User: My minibinder covers a surface of helices, strands and loops on a Bacillota aminoalkylphosphonate N-acetyltransferase.

Target: MLRSLTLADMSAIRHINDVSLGYPVTLETTEKQFQKIAQNPKHMLRGFEDHSSQQIIGYVHAEVYESLYSEAGLNVLALAVLPNFQGLGIGKALMQGLEEQAKVAGFAFIRLNSGSHRKEAHAFYQQLGYKGDKTQLRFIKEL

Starting binder: MYIRRSKKGSYAMSVIVYDEKGKATYAAWVFIYLDEPISKILAFAVDKDNTFYLLIEKESGKRVLYKGDLITEEVEKIAEN

Structure prediction before any mutation:
């Protein structure tokens, strides 16, 4: 069941980030980031609750994406589902829920980056109607 | 609070709820449809079961009261004048 995320959900989110995305951080870090993100009105968070456990087993995180040359859209920062719950349509439900919210809010598009090695993710997005039409290099400098 | 109005007259609003210690406990986006722009937000309140009430004034001066659920993010109009 799709629902909003709360501070109490951050233990589940930390676990999902660790096992599904490979980002092992402390609960304290996850809660601290939730405080920042929840206070930023240009961020959207939504979870999928497992009915039997009432635990969050997947989530989507997006931000408002703006430029000087386009209408506003959304950039997906994370989409993750616990491994044992993959293949059950949960990721599709999360993305379609975000698309519905984006349409009602008047956003012109949803875009995301997916690592070049994530072939299963690429197929998933293409089946949802996303065009994988560009390749980009990530340039990063630590400060 | 962030408020966005679409060309079709829908409003998307971010709602942030804080506990008594000032920690954010909810971050939700809620959507209403309104036949004219909002002039001002008169009141916003959250009750103990994550229900919220939103009173707005339209540019005409007419007022609308919404009731919503912060968890499901569903909203309904419950009064207007």
């Amino acid at each position: 069941m799709l629902r909003s995320l709360t501070l109490a959900d951050m233990s589940a989110i930390r676990h999902i980030n660790d096992v599904s995305l490979g980002y092992p951080v402390t609960l304290e870090t996850t809660e601290k980031q939730f405080q920042k993100i929840a206070q930023n009105p240009k961020h959207m968070l939504r979870g999928f609750e497992d009915h039997s456990s009432q635990q969050i087993i997947g989530y989507v995180h997006a931000e408002v994406y703006e430029s000087l040359y386009s209408e506003a859209g959304l950039n997906v920062l994370a989409l993750a589902v616990l491994p044992n719950f993959q293949g059950l349509g949960i990721g599709k439900a999360l993305m379609q829920g975000l698309e519905e919210q984006a349409k009602v809010a008047g956003f012109a598009f949803i875009r995301l980056n997916s690592g070049s090695h994530r072939k299963e993710a690429h197929a998933f997005y293409q089946q949802l109607g996303y065009k994988g039409d560009k390749t980009q290099l990530r340039f990063i400098k630590e400060l | 609070m962030y408020i966005r109005r679409s060309k079709k007259g829908s409003y998307a609003m971010s709602v942030i709820v804080y506990d008594e210690k000032g920690k954010a406990t909810y971050a939700a986006w809620v959507f209403i449809y309104l036949d004219e722009p909002i002039s001002k937000i008169l009141a916003f309140a959250v009750d103990k079961d994550n229900t919220f009430y939103l009173l707005i004034e339209k540019e005409s001066g007419k007022r609308v009261l919404y009731k919503g659920d912060l968890i499901t993010e569903e909203v309904e109009k419950i009064a207007e004048n």

Advisor: The binder meets that surface mainly through its first three strands. The structures and binding effects here are model predictions, so experiments could tell a different story.

User: Does W29A weaken or strengthen the binder's grip?

Advisor: It weakens the predicted grip. W29, on the binder's third strand, hydrogen-bonds to the backbone of target H43 and lies against target M44 and F107. Alanine has neither the ring nor its NH donor, and the mutant cannot be placed reliably on the target.

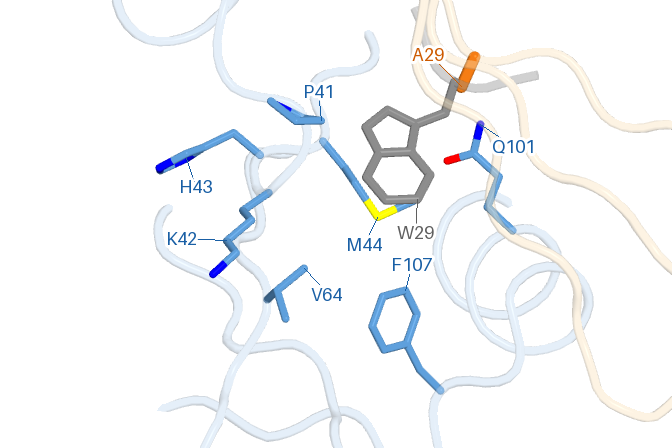
W29A near target H43, M44 and F107, with the old side chain gray, the new one orange and target residues blue. Here and below, any dashes link polar atoms that lie close in one sampled model; the text follows the consensus of the predictions, so the two can differ.

User: With E73F, is binding tightened or loosened?

Advisor: Loosened, by the look of the prediction. On the binder's seventh strand, E73 forms a salt bridge with target R46 and a hydrogen bond with target Q101. Phenylalanine can make neither, which may be why no dependable binding arrangement emerges.

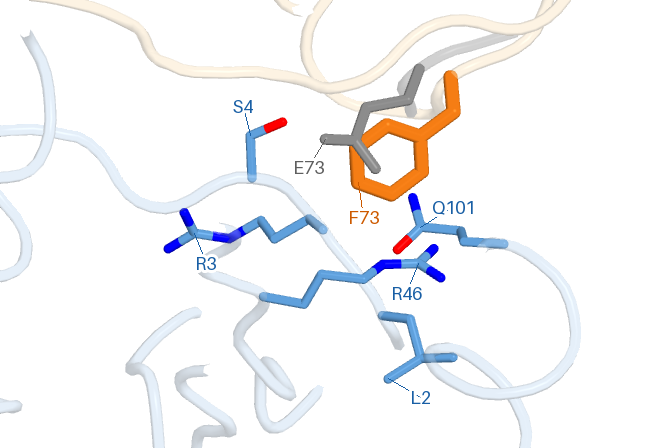
E73F near target S4, R46 and Q101.

User: Is binding preserved, improved or reduced following Y2D with R4E?

Advisor: Predicted binding is reduced. On the binder's first strand, Y2 rests against target P41 and K42, while R4 hydrogen-bonds to the target backbone at A105 and G106. The acidic replacements remove both a ring and a donor. The mutant's placement is uncertain, and neither substitution can be blamed alone.

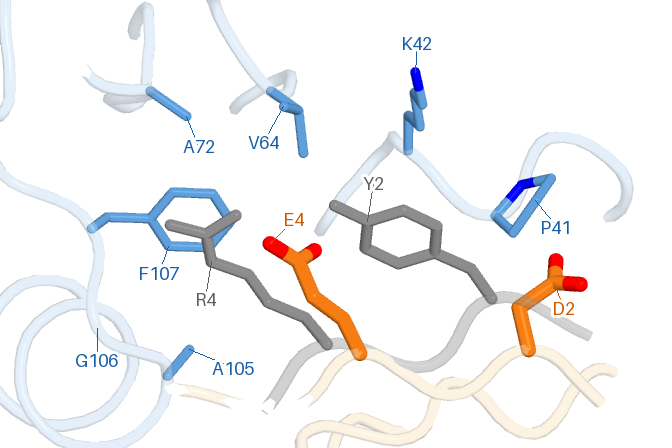
Y2D and R4E overlaid on the earlier pose, near target P41, K42, A105 and G106.

User: What's the effect of Y11F?

Advisor: Positive, as modelled. On the binder's second strand, tyrosine makes no steady contact and phenylalanine only grazes target V104, so the local contacts offer little explanation. Elsewhere, binder F31 gains contact with target M44 and binder Y33 with target E100, while binder S10 and A24 lose hydrogen bonds. This mutant becomes the running best.

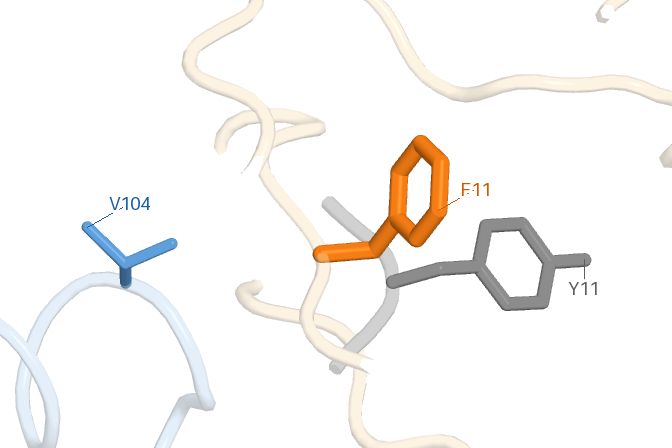
Y11F beside target V104.

User: Explain what W29H does to binding.

Advisor: It greatly impairs predicted binding, leaving no trustworthy placement. Histidine can donate a hydrogen bond, but its smaller ring probably cannot both reach the backbone of target H43 and cover target M44 as tryptophan does.

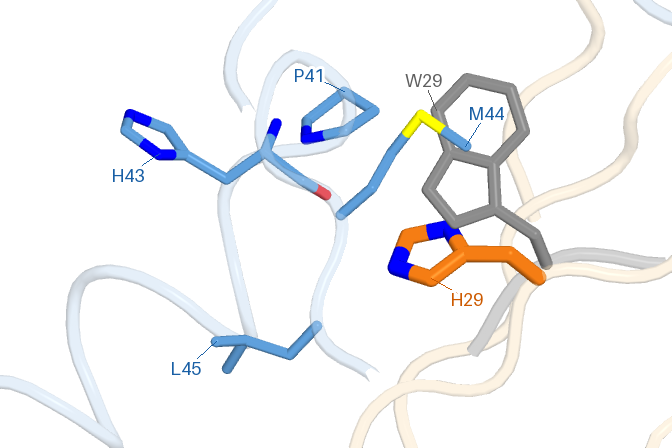
W29H near target P41, H43 and M44.

User: Is S6V affinity-enhancing, affinity-reducing or affinity-neutral?

Advisor: Strongly affinity-reducing, in the prediction. S6, on the binder's first strand, brushes target K103 through G106, where a helix ends. With valine, the complex is uncertain. A branched, nonpolar side chain may sit poorly beside the exposed backbone carbonyls there.

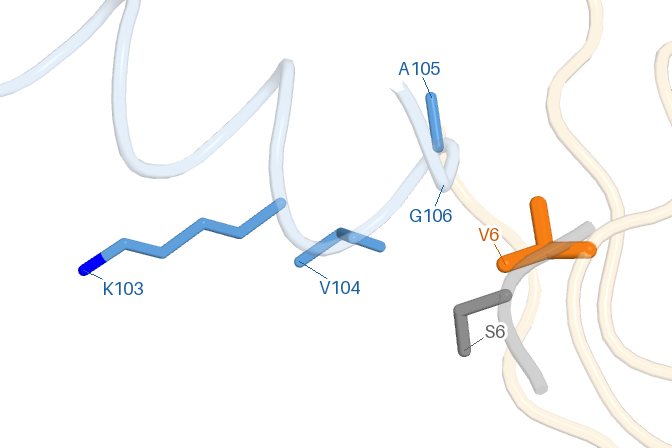
S6V near target K103, V104, A105 and G106.

User: Does I16T weaken or strengthen the grip?

Advisor: It strengthens the computed grip. Threonine keeps isoleucine's contact with target Q39 and adds a hydrogen bond to the backbone of target A38, suggesting that a hydroxyl suits this second-strand position. Binder Y18 also regains contact with target Q39. I16T joins the running best.

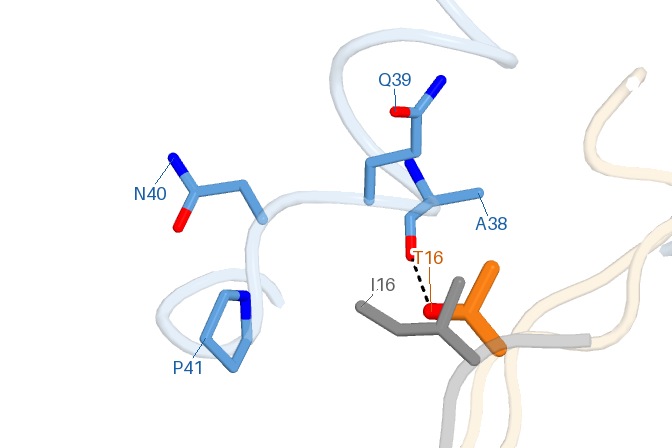
I16T beside target A38 and Q39.

User: With S6N, is binding tightened or loosened?

Advisor: Tightened, going by the model. Where serine only skims the helix end, asparagine hydrogen-bonds to the backbone of target K103 and rests against target V104. It plausibly supplies reach that serine lacks and a donor that valine lacks. S6N is carried forward.

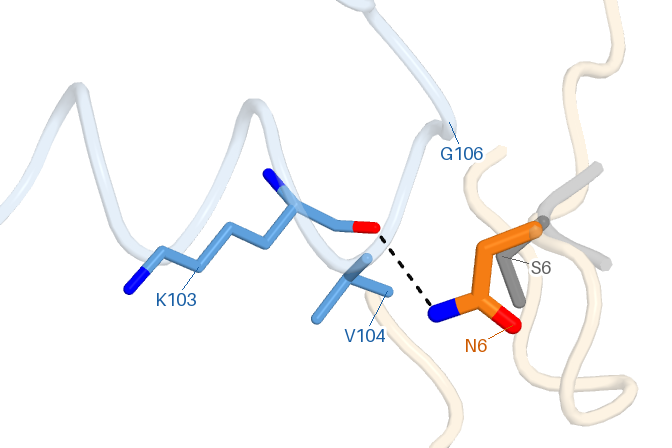
S6N near target K103, V104 and G106.

User: Is binding preserved, improved or reduced following A24Y?

Advisor: Predicted binding is sharply reduced. Alanine in this binder loop touches target Q39, and tyrosine reaches target Q35 as well. However, binder T16 loses its hold on target A38 and Q39, and binder S14 leaves target P41. The bulky ring may push the neighbouring strand away.

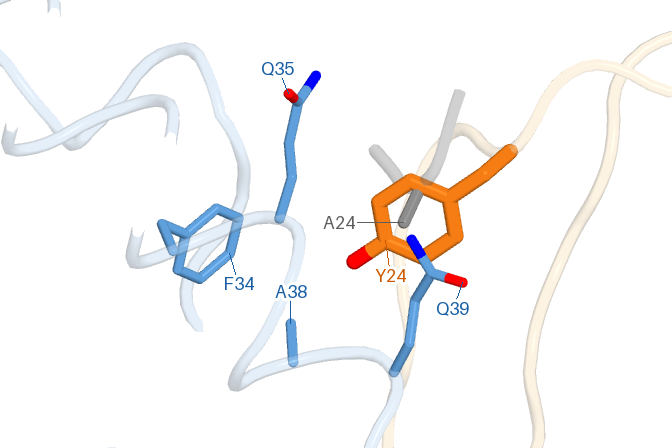
A24Y near target Q35, A38 and Q39.

User: What's the effect of F11M?

Advisor: Negative, as computed. Methionine, like phenylalanine, only grazes target V104, so the contacts do not explain the difference. The binder keeps F11.

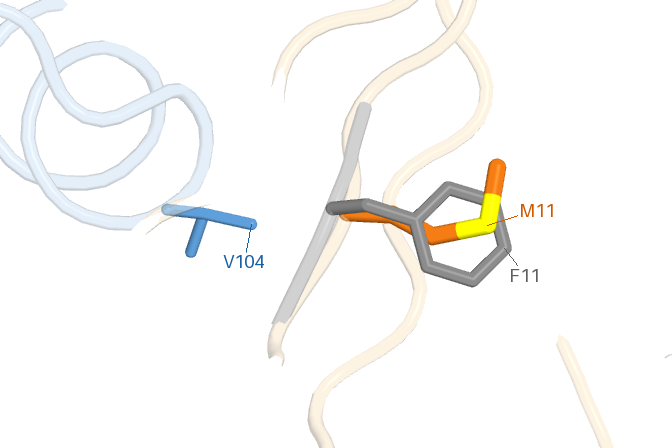
F11M beside target V104.

User: What does I71L do to binding?

Advisor: It leaves predicted binding about the same. This binder loop residue pairs backbone to backbone with target S4, which either side chain allows. Leucine adds contact with target R3 while binder E73 loses it. The running best retains isoleucine.

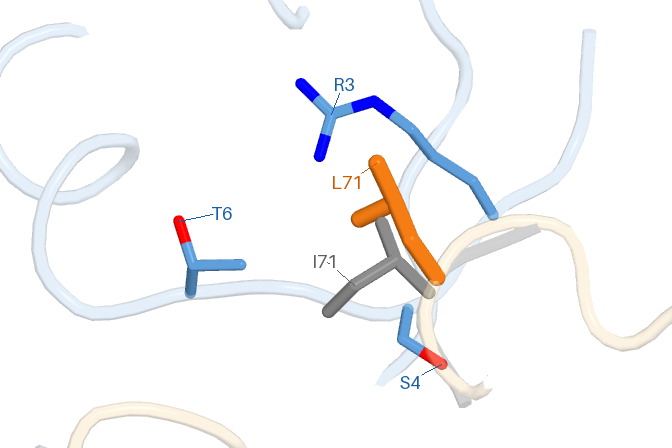
I71L near target R3, S4 and T6.

User: How would you categorise R4I?

Advisor: Strongly affinity-reducing, as modelled. Isoleucine still lies against target A105 and F107 but loses arginine's hydrogen bonds to the target backbone at A105 and G106. Nonpolar contact alone appears insufficient here.

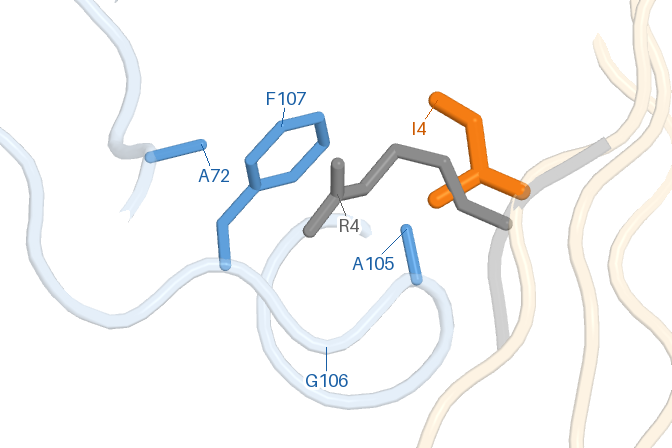
R4I near target A105, G106 and F107.

User: Does W29L weaken or strengthen the grip?

Advisor: It greatly weakens the expected grip. Leucine keeps contact with target M44 but cannot hydrogen-bond to target H43. Together with alanine and histidine, it suggests that the position needs both tryptophan's size and its donor.

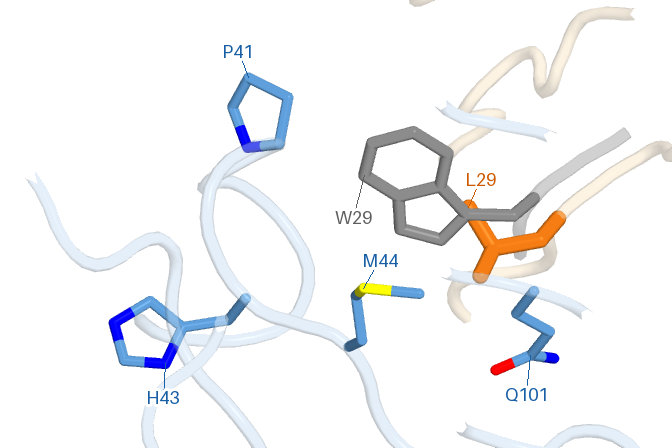
W29L near target H43, M44 and Q101.

User: With A12L, is binding tightened or loosened?

Advisor: Much loosened, in the prediction. A12, on the binder's second strand, sits against target A105. Leucine also reaches target Q101, but binder F31 loses that contact and binder N6 loses its bond to target K103. The extra bulk probably crowds a close fit.

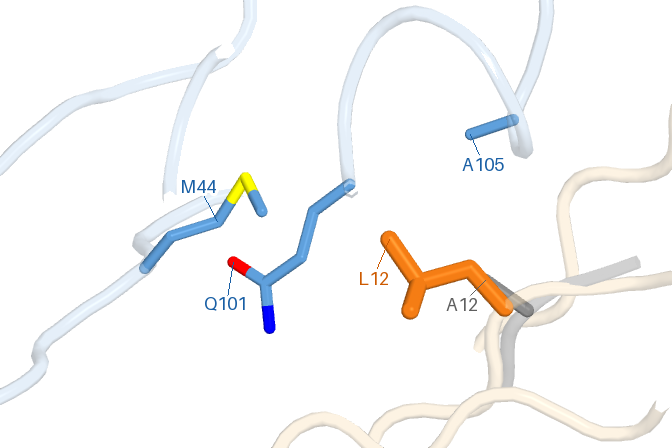
A12L near target M44, Q101 and A105.

User: Is binding preserved, improved or reduced following T25V with I32W?

Advisor: Computed binding is greatly reduced. On the binder's third strand, position 25 keeps its backbone pairing with target L7, and position 32 still only brushes target V104. Binder T16 and A24 both lose contact with target Q39, but the cause is unclear and cannot be assigned to either substitution.

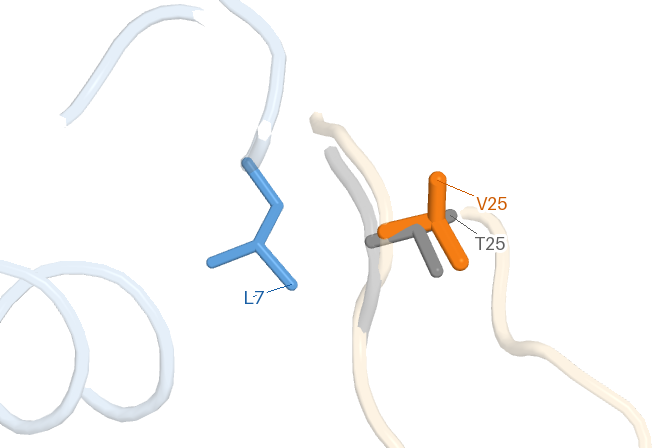
T25V beside target L7.

User: What's the effect of Y26L with A27G?

Advisor: Positive, as predicted. Binder Y26 rests on target T6 and binder A27 on target A38, whereas their smaller replacements touch only lightly. Binder Y18 gains a hydrogen bond to target Q39, though binder E73 loses one to the backbone of target S4. Less bulk on the third strand may let its neighbours settle, but neither substitution is tested alone. Both are kept.

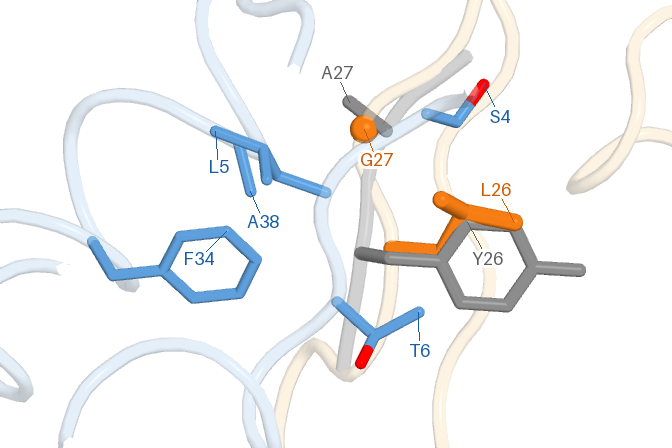
Y26L and A27G near target L5, T6, F34 and A38.

User: Which design is best overall?

Advisor: The one carrying S6N, Y11F, I16T, Y26L and A27G. Its predicted binding is far better than the starting binder's, and its interface is modelled with confidence.

Final binder: MYIRRNKKGSFAMSVTVYDEKGKATLGAWVFIYLDEPISKILAFAVDKDNTFYLLIEKESGKRVLYKGDLITEEVEKIAEN

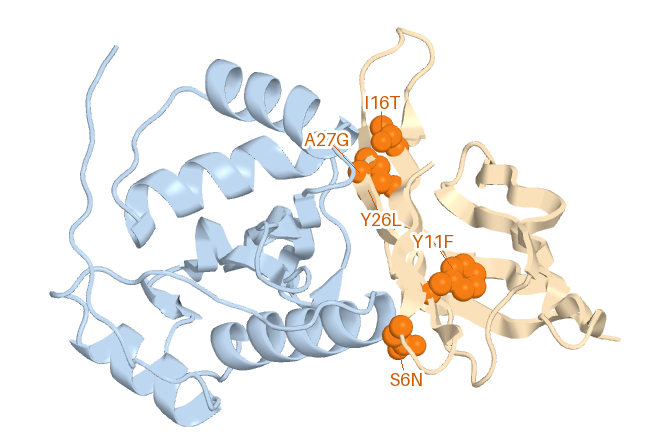
The final complex, with the target pale blue, the binder pale orange and side chains that differ from the start as orange spheres.

User: What does this target want from a binder?

Advisor: The predictions favor side chains that donate hydrogen bonds to the target's backbone: binder R4 to target A105 and G106, binder N6 to target K103, binder T16 to target A38, and binder W29 to target H43, with its large ring covering target M44. They also favor an acidic binder E73 opposite target R46 and, for unclear reasons, phenylalanine at binder position 11. Binder positions 25 and 71 pair with the target through their backbones, and 71 accepts isoleucine or leucine.

Small side chains are preferred at binder positions 12 and 24, as is the slimmer leucine and glycine pair at 26 and 27. The predictions argue against trading the donors for nonpolar residues, shrinking W29, or adding bulk that gains one contact at the expense of neighbouring hydrogen bonds.